# Reading a Nanobody Interface: Changes Around an Exposed Tryptophan

The most distinctive feature of this site is a tryptophan in a loop, a broad aromatic side chain offered to whatever docks against it. The target is a post-transcriptional regulator from Bacillales, and the sequence may be one domain of it. The binder is a nanobody, a single antibody domain that reaches its target mainly through three loops, CDR1, CDR2 and CDR3. Structures and outcomes alike are computed here; nothing has been measured at the bench.

Target sequence: MPEHELMQCIEELCNSKAREFRMYGYENVTGEQVWACVSENYRRGWPRLNRLVNDIISLKANRFMNWLMLSVYKDDDDKNEKK

Starting nanobody: QVQLQESGGGLVQAGGSLRLSCAASGSGVLIYGVGWYRQAPGKEREQVAGISIDDGTNYADSVKGRFTISRDNDTVYLQMNSLKPEDTAVYYCAAMGAYPGSGGRSTTYWGQGTQVTVSS

The predicted pose of the binder on its target:
Amino acid sequence: MPEHELMQCIEELCNSKAREFRMYGYENVTGEQVWACVSENYRRGWPRLNRLVNDIISLKANRFMNWLMLSVYKDDDDKNEKK
Amino acid sequence: QVQLQESGGGLVQAGGSLRLSCAASGSGVLIYGVGWYRQAPGKEREQVAGISIDDGTNYADSVKGRFTISRDNDTVYLQMNSLKPEDTAVYYCAAMGAYPGSGGRSTTYWGQGTQVTVSS
Repeated sequence: MPEHELMQCIEELCNSKAREFRMYGYENVTGEQVWACVSENYRRGWPRLNRLVNDIISLKANRFMNWLMLSVYKDDDDKNEKK
Repeated sequence: QVQLQESGGGLVQAGGSLRLSCAASGSGVLIYGVGWYRQAPGKEREQVAGISIDDGTNYADSVKGRFTISRDNDTVYLQMNSLKPEDTAVYYCAAMGAYPGSGGRSTTYWGQGTQVTVSS
């Protein structure tokens, strides 16, 4: 698959998931946040394509919201650990 | 950011084998392909083998049947069999990655390279 088409496909999946969450009432969810959440699973290495697609499609709103809250605390910890 | 760590290079006699490894990792970047490249002195860098996120593989004609690219979750391997003096080069691991939502922009991330020397 050409790289541009792959990136566009993944972007569209993330945007679709974000729209789903907004339809459930979770305001201000973006596709970029969905990607940030899903991609934490791939910090070491990289997924096979079917795993990547499944991880986006199956992402639940409660897991996403929990991740978002933890990401805020994680950023604060990084700032506090700064020299 | 993508970090690449290569290993497995060295000196080997013709007909011998080596296995190169490349561990690729990165936060927030989608790695959609990893390849091995080589550059002999005075020559242009050339792709030797590649593997994509859908596990498709490709090989340069000069190494087909002798080299095999494969991967697990965090490491890409290049098994090099039946090595010839002509295979002597610096071998580079390269990862192609992008952030989804970047408008299709991608970056190639290069390892430091590892020397492979095949003696007669």

Both chains are numbered sequentially, not by an antibody scheme. The tryptophan is the target's W46. In the starting model, the binder's I31, V34, I51 and I53 pack against it, and the framework residue R71 hydrogen-bonds to its backbone. Beside it, the binder's D55 forms a salt bridge with the target's R48. Farther along, target helices present a mixed surface: greasy L6, M7, I10 and W35, with acidic E3 and E11 among them. CDR1 and CDR3 of the binder lie over that surface. Each variant below is compared with the running best, which at first is the starting design.

## Y32M

Position 32 is in CDR1, and the mutation replaces tyrosine with methionine. The variant is expected to be a stronger binder and becomes the running best. Y32 hydrogen-bonds to the target's E3 and packs on E3, L6 and M7. M32 gives up the hydrogen bond but packs on L6, M7 and I10. A flexible, greasy side chain probably suits that trio. Nearby, the binder's G101 gains a backbone hydrogen bond to E11.

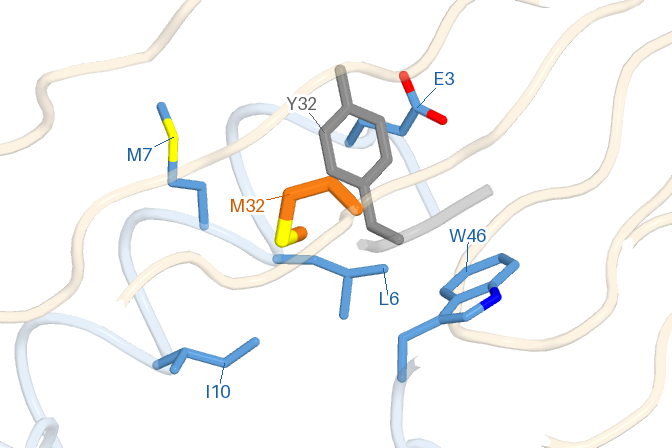
Close-up of Y32M, with the old side chain gray, the new one orange, and the target's E3, L6, M7, I10 and W46 blue. Only one of the repeated predictions is pictured each time, with dashes for its possible hydrogen bonds; the discussion ignores those that don't recur across predictions.

## D54P

Here a CDR2 aspartate becomes proline. The variant ranks far lower, so D54 stays. In the running best, D54 packs on the target's L6. With P54 the model settles on no dependable pose, so there are no new contacts to read. Proline restricts the backbone, which may be poorly tolerated in this loop.

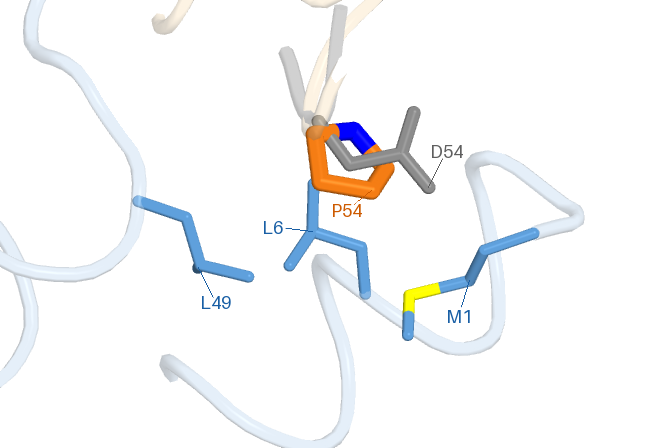
Close-up of D54P, with the target's M1, L6 and L49.

## S52H

Also in CDR2, this mutation trades a small serine for a larger histidine. It is predicted to diminish binding, and S52 is kept. S52 packs lightly against the target's E3; H52 comes without a trustworthy placement. The added bulk may be hard to fit, though the model cannot show where it would clash.

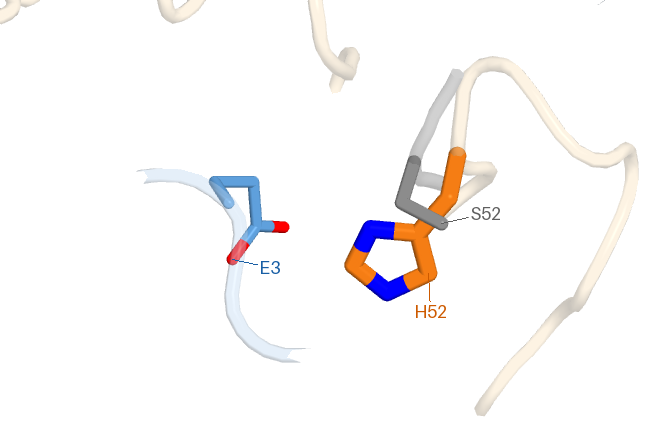
Close-up of S52H, with the target's E3.

## V34N

V34, in CDR1, is one of the residues resting on the target's W46, and asparagine takes its place. Computed binding goes down sharply, and the running best is unchanged. Valine offers the tryptophan a greasy surface. Asparagine is similar in size but polar, which probably makes it a poor partner for that ring. The pose is too uncertain to say what N34 touches.

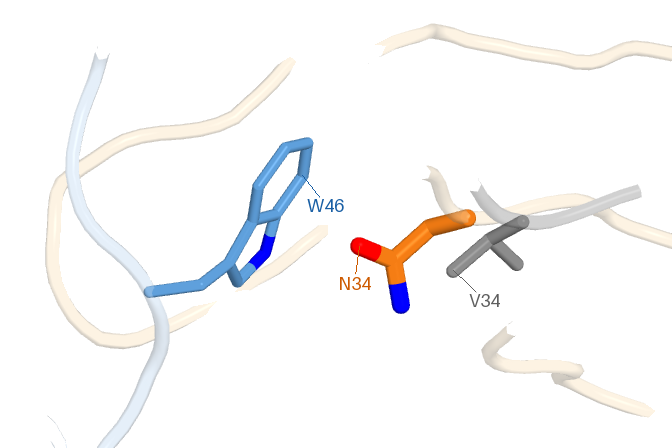
Close-up of V34N, with the target's W46.

## D54L, M96R and G101F

Three mutations arrive together: one in CDR2 and two in CDR3. The variant is expected to be a far stronger binder and becomes the running best, carrying all three.

L54 packs on the target's L49, where D54 had packed on L6. R96 adds a salt bridge to E3, which M96 only packed against. F101 keeps the backbone hydrogen bond to E11 and adds a side chain that packs on E11, C14, N15, G31, E32 and W35. That is a large gain in contact for a position that had no side chain, but this variant alone cannot divide the credit among the three.

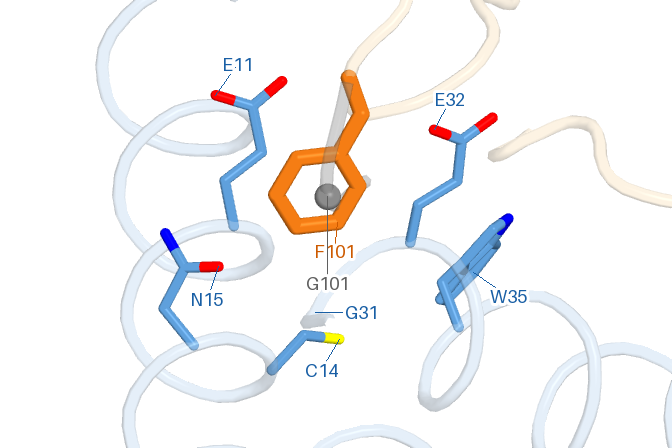
Close-up of G101F, with the target's E11, C14, N15, G31, E32 and W35.

## R96F

The CDR3 arginine is exchanged for phenylalanine. This variant ranks lower, and R96 stays. R96 packs on the target's E3 and forms a salt bridge with it; F96 holds no lasting contact with the target. An aromatic ring cannot replace the arginine's positive charge beside an acid, which likely accounts for the loss.

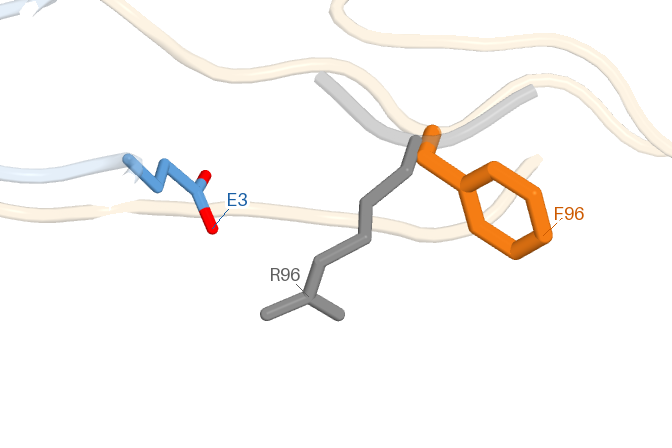
Close-up of R96F, with the target's E3.

## G26P, I51N and F101S

These mutations fall in CDR1, CDR2 and CDR3 respectively. Together they are predicted to diminish binding greatly, and none is carried forward. Before the change, G26 shares a backbone hydrogen bond with the target's R43, I51 grazes W46, and F101 covers its broad patch around W35. No reliable pose emerges afterward, so the damage cannot be assigned to any one of them.

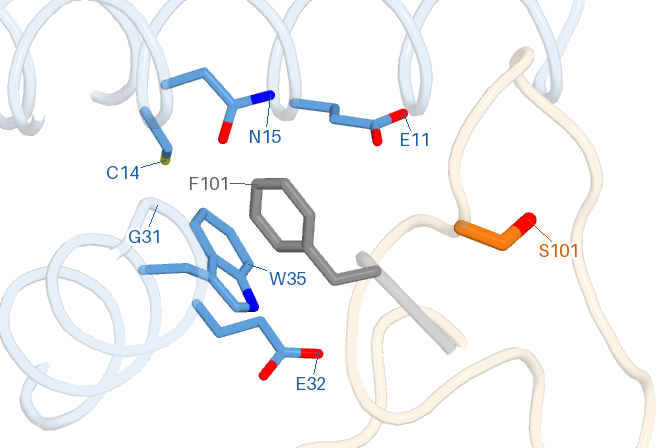
Close-up of F101S, with the target's E11, C14, N15, G31, E32 and W35.

## M32Y, R96G and F101G

One mutation restores the original tyrosine in CDR1, while the other two strip side chains from CDR3. The combination is expected to be a far weaker binder, and the running best stands. R96's salt bridge with the target's E3 and F101's wide packing both depend on side chains that glycine lacks. The model gives no firm pose, however, and the effect of Y32 is hidden within the group.

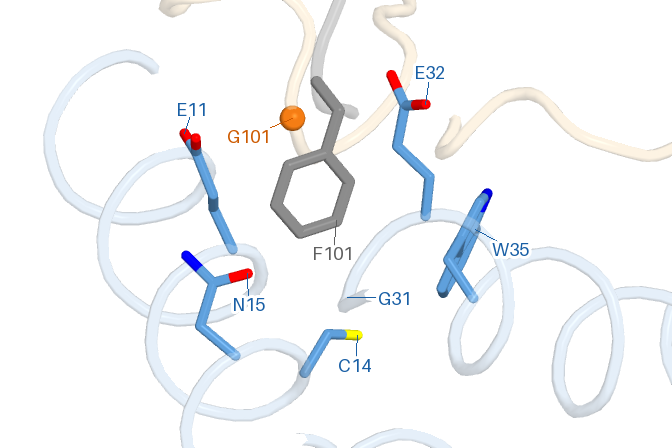
Close-up of F101G, with the target's E11, C14, N15, G31, E32 and W35.

## R96N

Asparagine replaces arginine at position 96. Computed binding is essentially level, and the running best keeps R96. The salt bridge to the target's E3 gives way to a hydrogen bond from N96 to the same residue. A neutral polar side chain can still pair with an acid, which may be why so little changes. Elsewhere, the binder's D74 gains a salt bridge with the target's R44.

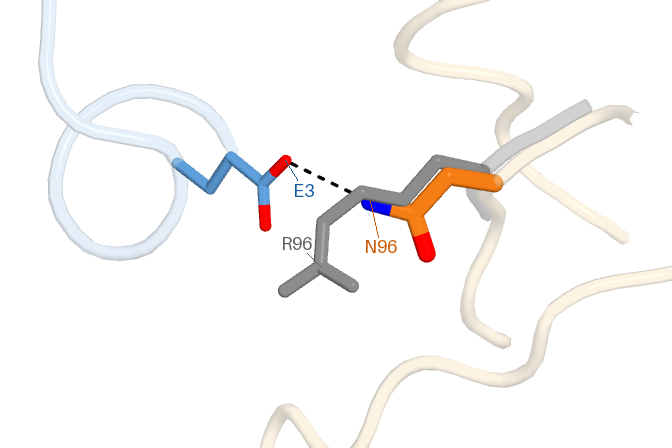
Close-up of R96N, with the target's E3.

## L30K

L30 is a CDR1 leucine that packs on the target's L6, M7 and W35, and here it becomes lysine. The variant ranks far lower, so L30 remains. Placing a positive charge among greasy side chains is usually costly, and that is the likely problem. The predicted pose is too unsure to trace where K30 goes.

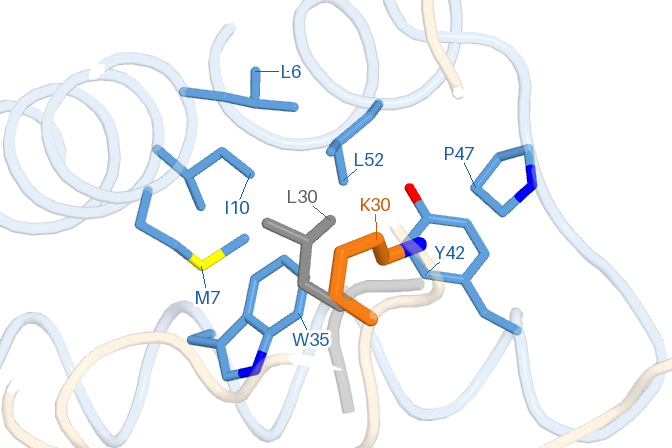
Close-up of L30K, with the target's L6, M7, I10, W35, Y42, P47 and L52.

## F101G

This mutation removes the CDR3 phenylalanine side chain and changes nothing else. Computed binding falls steeply, and F101 is retained. F101 packs across the target's E11, C14, N15, G31, E32 and W35, while G101 only grazes E11. Small gains appear elsewhere, with M32 reaching M7 and L54 reaching L6, but they do not make up the difference. Losing so much aromatic surface is the probable cause.

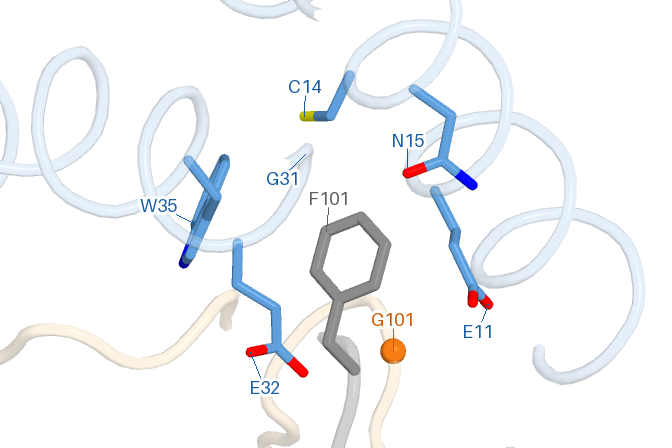
Close-up of F101G, with the target's E11, C14, N15, G31, E32 and W35.

## R96G

Now the arginine side chain alone is removed. The variant is expected to be a weaker binder, and R96 stays. Its salt bridge with the target's E3 disappears, and G96 makes no lasting contact of its own. L54 picks up packing on M1, while I53 loses packing on L49. The simplest inference is that E3 is left without a partner at this position.

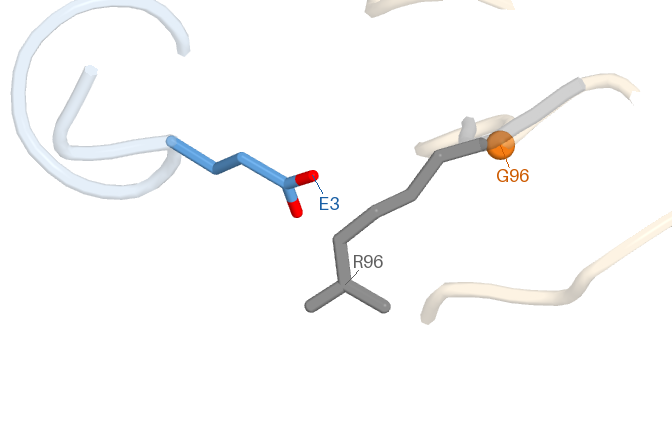
Close-up of R96G, with the target's E3.

## P100Y

P100 sits beside F101 in CDR3 and packs on the target's M7 and W35; tyrosine replaces it. The variant is predicted to diminish binding greatly, and P100 is kept. Yet Y100 looks well placed, packing on E11, C14, G31, E32 and W35 and hydrogen-bonding to N15. Meanwhile F101 loses its packing on C14 and W35. The new ring may be crowding its neighbor, though the contacts do not fully explain so large a drop.

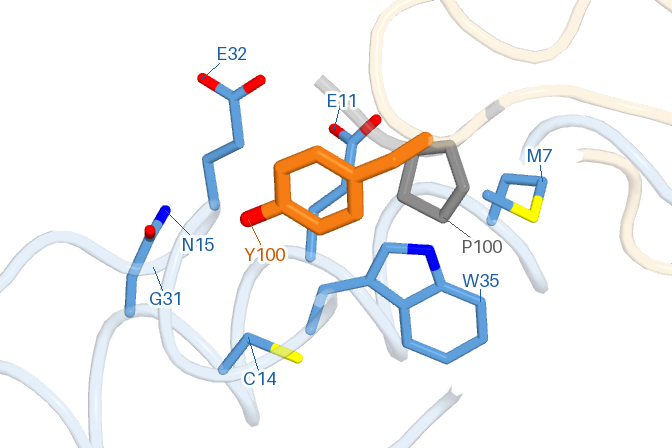
Close-up of P100Y, with the target's M7, E11, C14, N15, G31, E32 and W35.

## G26S, L54I and R96K

This variant makes three modest substitutions, one in each CDR. It ranks lower, and the running best is unchanged. K96 keeps both the packing and the salt bridge with the target's E3, and I54 still packs on L49. S26, however, only brushes Y42 and R43, without G26's backbone hydrogen bond to R43. F101 also loses its backbone hydrogen bond to E11. Which mutation is responsible remains open.

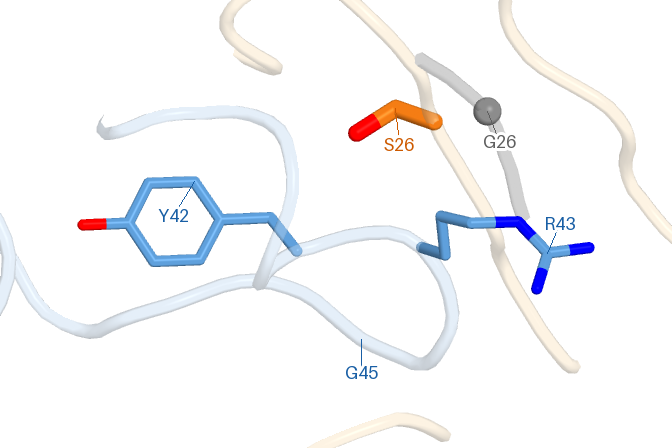
Close-up of G26S, with the target's Y42, R43 and G45.

## G26K, I31N and F101A

Two CDR1 mutations join one in CDR3. Together they are expected to make a far weaker binder, and all are set aside. I31 packs on the target's W46, and F101 covers the patch around W35. Asparagine and alanine offer less greasy surface at those places, a plausible handicap. Without a confident pose, the shares cannot be separated.

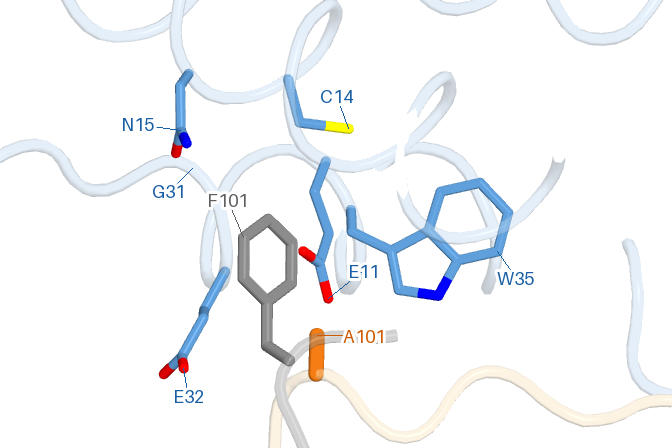
Close-up of F101A, with the target's E11, C14, N15, G31, E32 and W35.

## G26D, L54I and P100D

Here aspartate enters at positions 26 and 100, and isoleucine at 54. Computed binding goes down by a wide margin, so the running best stands. P100 packs on the target's M7 and W35, where a charged aspartate would probably be less welcome. Again the model finds no settled pose, and the three effects stay entangled.

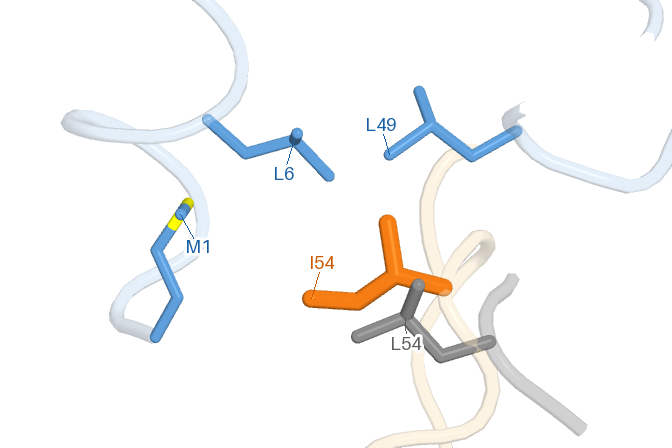
Close-up of L54I, with the target's M1, L6 and L49.

## V34L, R96Y and A98I

These mutations enlarge two greasy side chains and replace the arginine. The variant is expected to be a weaker binder, and none of them is adopted. L34 still packs on the target's W46, and I98 packs on M7, which A98 merely grazes. Y96 packs on E3 but lacks the salt bridge. That missing charge is one candidate for the loss, not a proven one.

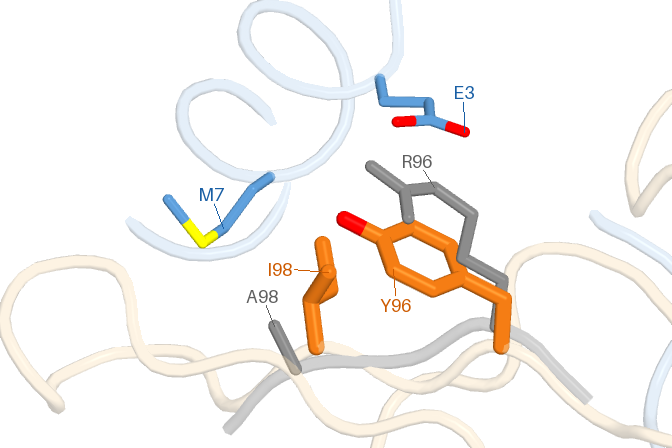
Close-up of R96Y and A98I, with the target's E3 and M7.

## M32Y

The CDR1 methionine becomes tyrosine, with R96 and F101 left in place. The variant is predicted to boost binding and becomes the running best. Both M32 and Y32 pack on the target's E3 and L6, and the only listed gain is L30 packing on I10. The contacts therefore explain little. Since the opposite swap ranks higher in the starting design, the preference at 32 seems to depend on the residues around it.

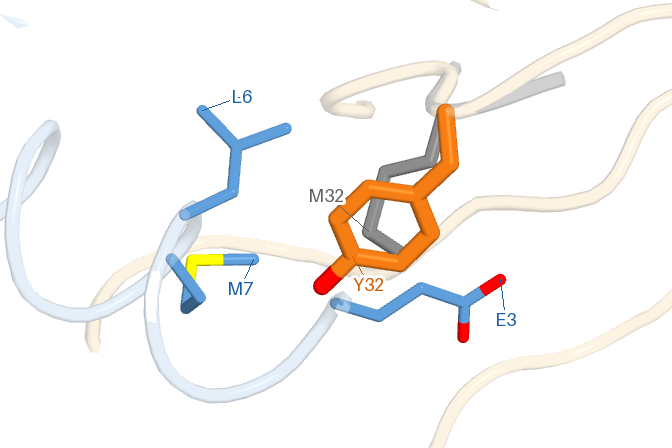
Close-up of M32Y, with the target's E3, L6 and M7.

## The best design

The last running best is the best design overall, and it is predicted to bind far more strongly than the start. With tyrosine back at 32, it differs from the start by D54L, M96R and G101F.

Best design: QVQLQESGGGLVQAGGSLRLSCAASGSGVLIYGVGWYRQAPGKEREQVAGISILDGTNYADSVKGRFTISRDNDTVYLQMNSLKPEDTAVYYCAARGAYPFSGGRSTTYWGQGTQVTVSS

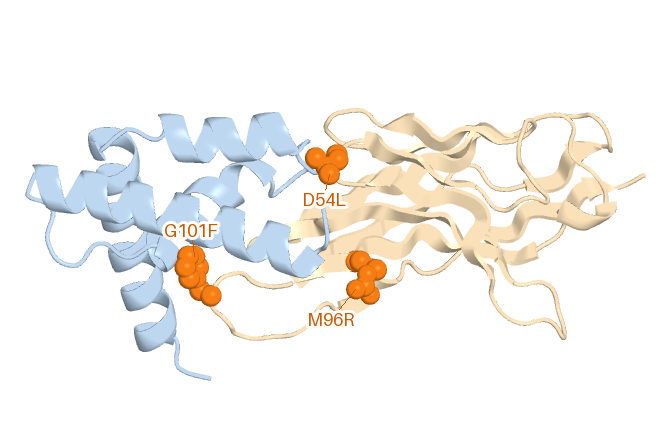
The whole final complex, with the target pale blue, the binder pale orange, and the side chains that differ from the start shown as orange spheres.

## What this target wants from a binder

The predictions favor a large aromatic side chain at 101, over the target's E11, C14, N15, G31, E32 and W35. Removing it alone is costly, and every group containing a smaller replacement also fares far worse.

At 96 they favor a polar partner for the target's E3. Arginine and asparagine rank about level, while glycine and phenylalanine rank lower. Lysine keeps the salt bridge but was tried only in company, so its own worth is unclear.

Around the target's W46, keep greasy side chains. Asparagine at 34 is strongly disfavored by itself; at 31 and 51 it appears only within failing groups. At 30, keep leucine against L6, M7, I10 and W35, and avoid lysine.

At 100, proline is preferred to tyrosine, a reminder that more contacts need not mean better predicted binding. In CDR2, avoid proline at 54 and histidine at 52. Leucine at 54 belongs to the best design, but its separate contribution is untested. Changes at 26 always came with others, so glycine is simply the cautious choice. At 32, judge tyrosine and methionine in the context of the whole design.

The D55 salt bridge with the target's R48 and the R71 hydrogen bond to W46's backbone persist in the best model. Neither was tested by mutation, so keeping them is prudent rather than proven.